The starting design was a 94-residue helical minibinder against an anti-sigma factor antagonist from Streptomycetaceae, possibly a single domain of that protein. All structures and binding outcomes were computational predictions, with no experimental measurement.

Target: MDDGAGPAPRDLCIAHTVHPGAYLLTLHGTADAHTTEGLEDDFGYATAYGPRLVVDLSALTHGDETLLGLLVHARRFHDVELVGPLTPRFQRRLETAGVTAWFTVHPTLAAALNR

Starting design: SEREALRRELLSKLRALVRSGDPEEQEELQREIAEIYEEFFFESPAELFAVLREEEEAGSEESQAIRRAFYQAVLPALDGGGSGEFRRFARAHQ

In silico complex, binder last:
Amino acid sequence: MDDGAGPAPRDLCIAHTVHPGAYLLTLHGTADAHTTEGLEDDFGYATAYGPRLVVDLSALTHGDETLLGLLVHARRFHDVELVGPLTPRFQRRLETAGVTAWFTVHPTLAAALNR
Amino acid sequence: SEREALRRELLSKLRALVRSGDPEEQEELQREIAEIYEEFFFESPAELFAVLREEEEAGSEESQAIRRAFYQAVLPALDGGGSGEFRRFARAHQ
């Protein structure tokens, strides 16, 4: 069995917050093959709270394709908006996948929540 | 397993789509890809995205085209589904 665990910062921390008019997911750390198992459940909780999902990625140091796919899938249930700044690598991941036009990226959480 | 077979079928159609030079064949493949996604992977899509991660890691021009083709095919379908109808309704009442 490969436990896959390495030293920090390979951890991914996820916080859920209900705001007036938005459900907020805040991701901190590293989204990779080891840490994204079960991440779909975190997005699943948001489906009960209405059309607006804000995903704060400003503290994400690495985001993988599974995270990108889940963001795309979440548009099934929500107007999905992101909070940046995104890392240059994750920005390139959006660009090479051809999906940048589908996501608004706010420069700060305050900007996203005052929309 | 049945889901593994469907995942292989989805990838086969994506490869065919990327290799196709026929616009009518491309449109049919896009529709079929979206239907497979909608009907079979909608409730638990993470396994499919893990496969796309493998394609992204492969890094070839074809693998990148497969990623783009997938997202292009499923994004319009998502806007046309029940959630898309909800979002369009909500926007109309702003």

The binder sat on a largely helical face of the target, mainly through its own helices 3 and 4. Binder F49, Y71, L75 and L78 covered a patch that included target L68, G69, L70, V72, V99 and W102. Around it, binder E38, R53, E56, R67 and D79 formed salt bridges with target R76, D64, R93, E65 and R75, respectively. This design was the initial lead.

R53Y+R67I+L75F+L78A replaced the arginines paired with target D64 and E65, along with two leucines that lay against target V72. The mutant was predicted to bind far less well than the current lead. The pose moved, Y53 only grazed target D64 and E65, and I67 retained just target A97. F75 reached target R76, and A78 met target W102. Removing positive charge beside acidic residues was a plausible cause, although no substitution was isolated.

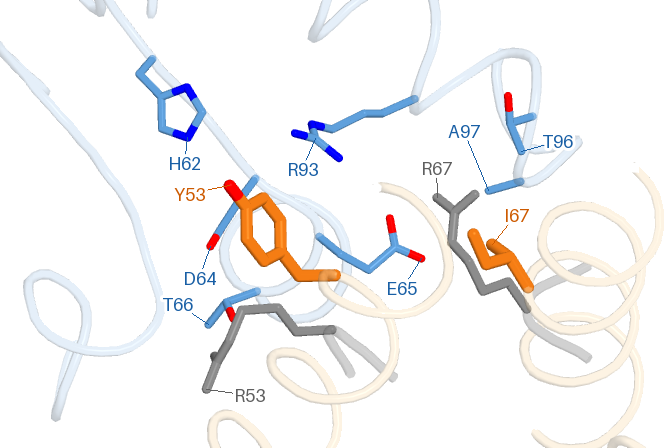
R67I and R53Y near target D64, E65, R93, T96 and A97, with old side chains in gray, new ones in orange and target residues in blue. Throughout, dashed lines are the polar contacts of just the one model drawn; the description keeps to bonds found in a majority of the models.

F89Y added a hydroxyl to a helix 5 residue with no stable target contact. The predicted verdict was favorable, and this mutant became the lead. Y89 also stayed off the target, but binder L52 and E56 gained packing against target E65, while binder S44 lost its hydrogen bond to target E40. Any benefit was probably indirect.

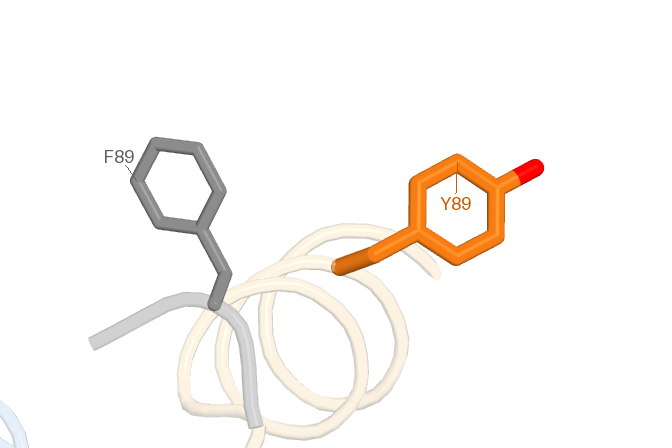
F89Y, with the old binder overlaid on the new pose and no target residue close enough to draw.

L52F+Y71I+L78R+Q94R altered L52, beside target E65, L78, against target V72 and R76, and the noncontacting Q94. It also replaced Y71, which hydrogen-bonded to target E65 and lay on target L68, V72, A97 and V99. The complex was expected to form far less readily, and no reliable pose emerged. Losing the tyrosine's ring and hydroxyl, or placing an arginine beside target R76, could have contributed.

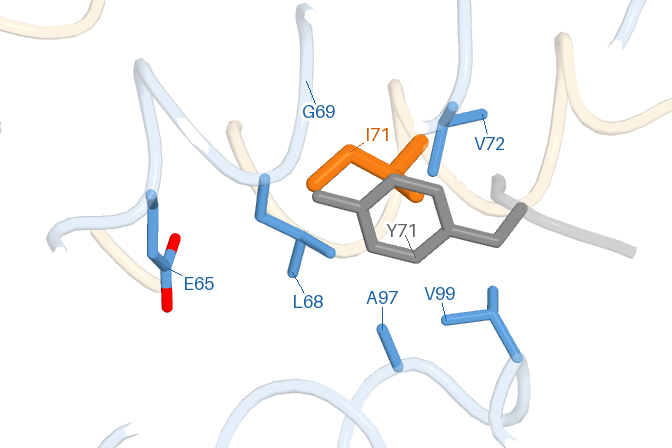
Y71I among target E65, L68, G69, V72, A97 and V99.

L52F+E56K+L75W+R88Q changed L52 at target E65, E56 at target R93, L75 at target V72, V99 and W102, and the noncontacting R88. Its modelled binding was far inferior to that of the current lead, again without a dependable pose. Lysine may have repelled target R93 and tryptophan may have crowded the patch, but the effects could not be separated.

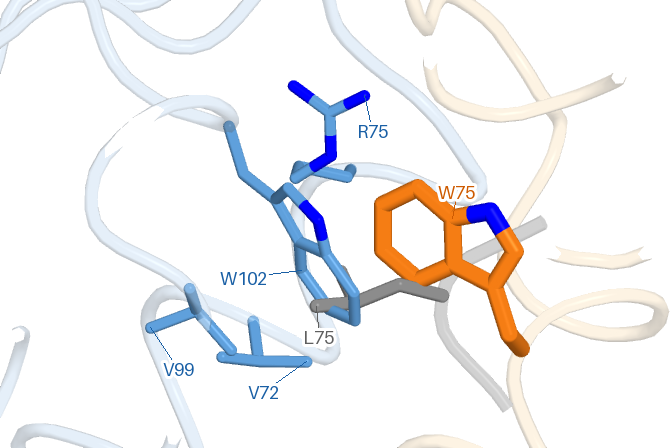
L75W beside target V72, R75, V99 and W102.

D79E lengthened an acid that paired with target R75 and rested on target W102. The computed verdict was unfavorable. E79 made only marginal contact with target R75, and a salt bridge between binder R87 and target D79 also disappeared. The extra methylene probably positioned the charge less well.

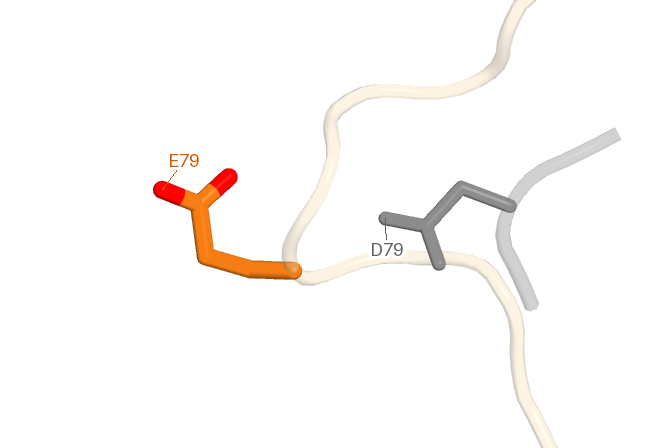
D79E, with the old binder overlaid on the new pose and no target residue within drawing range.

A90R put a long, charged side chain at a helix 5 position that had no persistent target contact. The complex was predicted to form less readily. R90 found no steady partner, binder L78 left target V72 and R76, and binder D79 lost target R75. New contacts nearby apparently did not compensate, suggesting an indirect disturbance of helix 4.

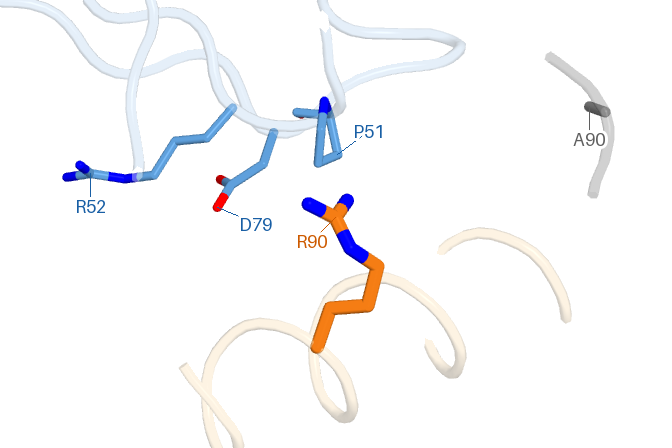
A90R near target P51, R52 and D79, with the old binder overlaid on the new pose.

L78A, on its own, trimmed the leucine lying against target V72 and R76. It was predicted to bind better than the current lead and was carried forward with F89Y. The pose shifted, with A78 keeping target R76, binder Y37 gaining packing there, and binder L75 reaching target R75. The smaller side chain may have let its neighbors settle closer. This result also suggested that L78A was not the main liability in the first mutant.

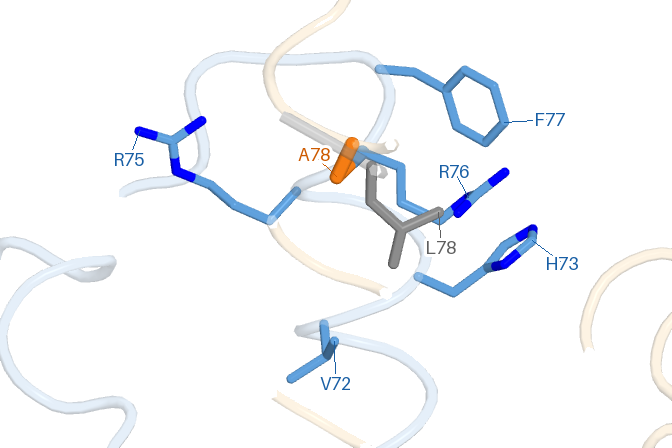
L78A beside target V72, H73, R75, R76 and F77.

H93R replaced a binder loop residue that had no lasting target contact. The modelled verdict was unfavorable. The new arginine only brushed target D41, the pose moved, and binder E38 gained packing on target R76. These contacts did not explain the decline.

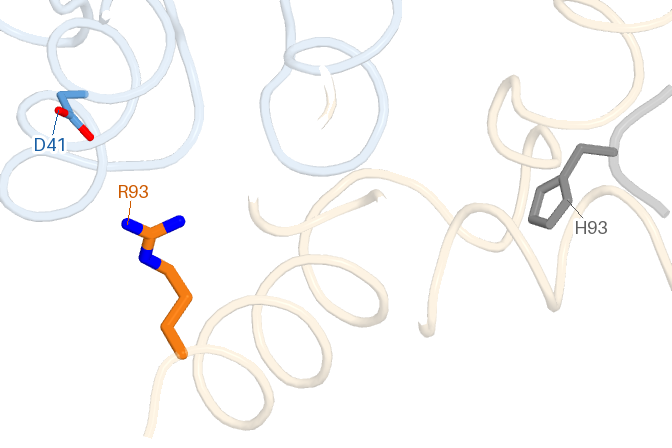
H93R near target D41, with the old binder overlaid on the new pose.

E85A removed a helix 5 charge that did not steadily engage the target. The complex was expected to form about as readily, and the lead was unchanged. A85 likewise had no stable contact, consistent with a position that mattered little to the interface.

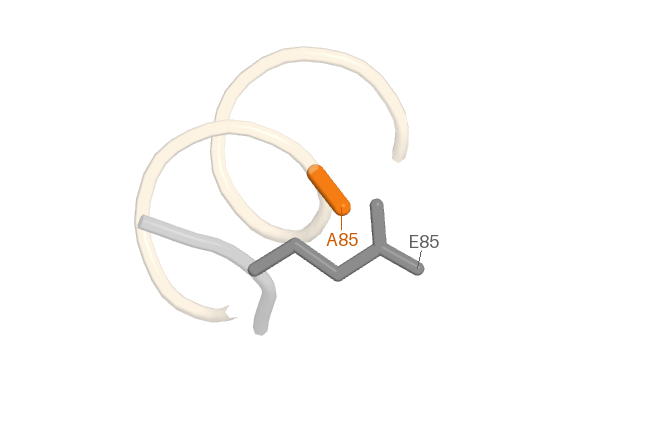
E85A, with the old binder overlaid on the new pose and no target residue near enough to show.

F49L exchanged the ring covering target T66, G69 and L70 for a branched side chain. Predicted binding was inferior to that of the current lead. L49 touched the same residues, but the pose shifted. A glycine leaves a shallow space on a helix surface, which a flat ring probably filled better.

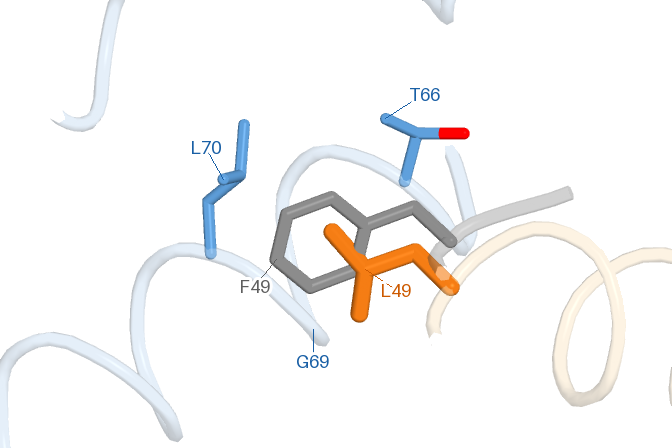
F49L against target T66, G69 and L70.

E56S shortened the glutamate that lay against target E65 and paired with target R93. The predicted verdict was unfavorable. In a shifted pose, S56 still touched target E65 but offered target R93 only a hydrogen bond. A neutral hydroxyl was presumably a weaker partner for arginine than a carboxylate.

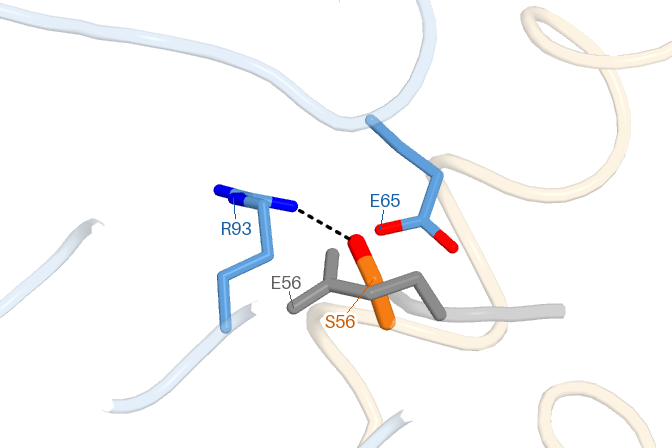
E56S with target E65 and R93.

E56D+R67N+L75M+D79E altered E56 at target R93, L75 at target V72, R75, V99 and W102, and D79, which by then had no steady contact. It also replaced R67, which paired with target E65 and hydrogen-bonded to target T96 and the backbone of target R93. The complex was computed to form far less readily. The pose moved, and D56 kept its salt bridge but sat near the like charge of target E65. N67 held only a hydrogen bond to target E65, M75 lost target V72 and V99, and E79 remained unengaged. Weaker charge pairing and thinner packing may both have contributed.

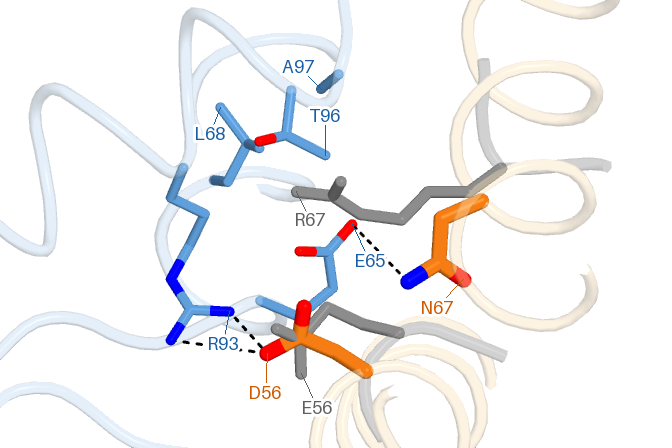
R67N and E56D near target E65, L68, R93, T96 and A97.

Q64Y placed an aromatic ring in helix 4 where glutamine had just grazed target T96. The mutant was predicted to bind far less well than the current lead. Y64 made no stable contact, the pose changed, and binder L75 lost target R75. The ring may have been hard to accommodate, though the contacts did not account for so large a drop.

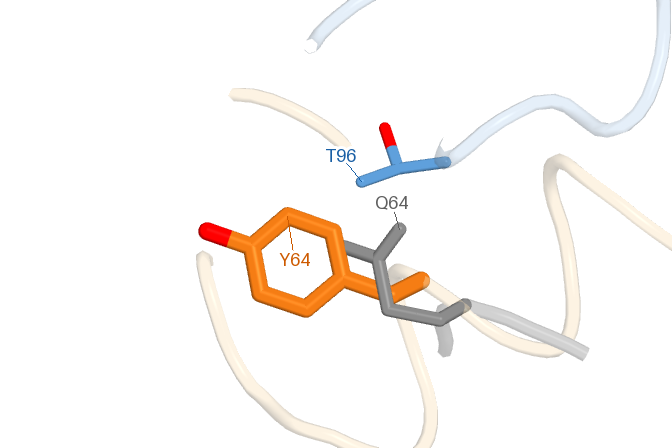
Q64Y beside target T96.

F41A removed a helix 2 ring that rested on target L70 and H73. The computed verdict was strongly unfavorable. A41 scarcely reached target H73, and the binder shifted. A methyl group was probably too small to cover this part of the patch.

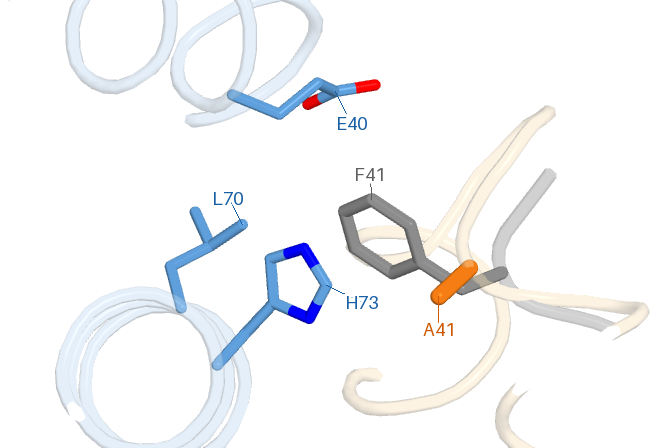
F41A near target E40, L70 and H73.

A34V+P76V+E85A+H93R changed four binder residues, none in steady contact with the target. The complex was predicted to form more readily, and this mutant became the lead. Only V76 reached the target, lightly touching W102, while binder R67 lost packing on target E65 but kept the salt bridge. Replacing proline may have regularized helix 4. E85A alone had been neutral and H93R alone unfavorable, but neither valine was tested separately, so the gain belonged to the combination.

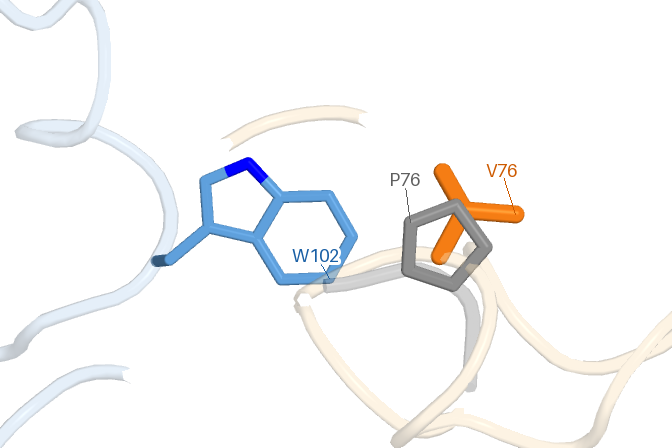
P76V beside target W102.

R67F replaced the arginine that linked target E65, T96 and the R93 backbone while lying against target A97. Its modelled binding was far inferior to that of the current lead. F67 rested on target T96 and A97 without the polar bonds, the pose shifted, and binder E56 came near the like charge of target E65. Together with the isoleucine and asparagine mutants, this suggested that the site needed a long, positively charged hydrogen-bond donor.

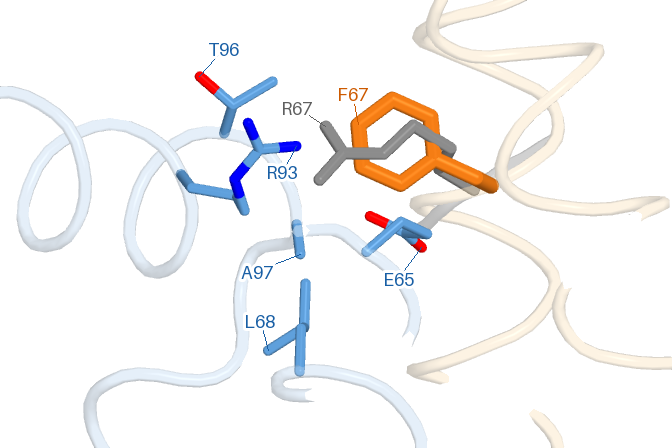
R67F among target E65, L68, R93, T96 and A97.

The best design overall carried A34V+P76V+L78A+E85A+F89Y+H93R. It was predicted to bind far better than the starting design, with a confidently modelled interface.

Final design: SEREALRRELLSKLRALVRSGDPEEQEELQREIVEIYEEFFFESPAELFAVLREEEEAGSEESQAIRRAFYQAVLVAADGGGSGAFRRYARARQ

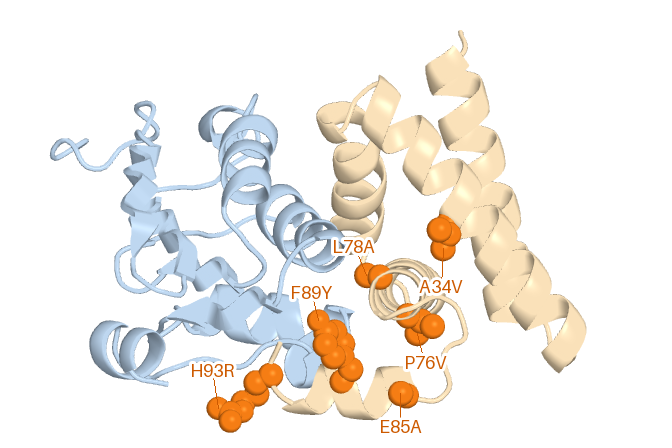
The final complex, with the target in pale blue, the binder in pale orange and side chains that differ from the start as orange spheres.

The predictions favored a hydrophobic center bordered by matched charges. Single substitutions supported phenylalanine at binder positions 41 and 49, over target T66, G69, L70 and H73, along with arginine at 67 for target E65 and glutamate at 56 for target R93. Binder Y71 and L75, which covered target V72 and V99, and R53, paired with target D64, also appeared worth keeping, although they were changed only in combinations. Binder Y37 and E38 held target H73 and R76 but were never varied.

At the edge of the interface, the models preferred alanine to leucine at binder position 78 and aspartate to glutamate at 79. They disfavored shrinking the contacting phenylalanines, removing the charges at 56 and 67, or introducing tyrosine at 64 or arginine at 90. Positions without direct contact moved predicted binding in both directions, so they could not be assumed free to change.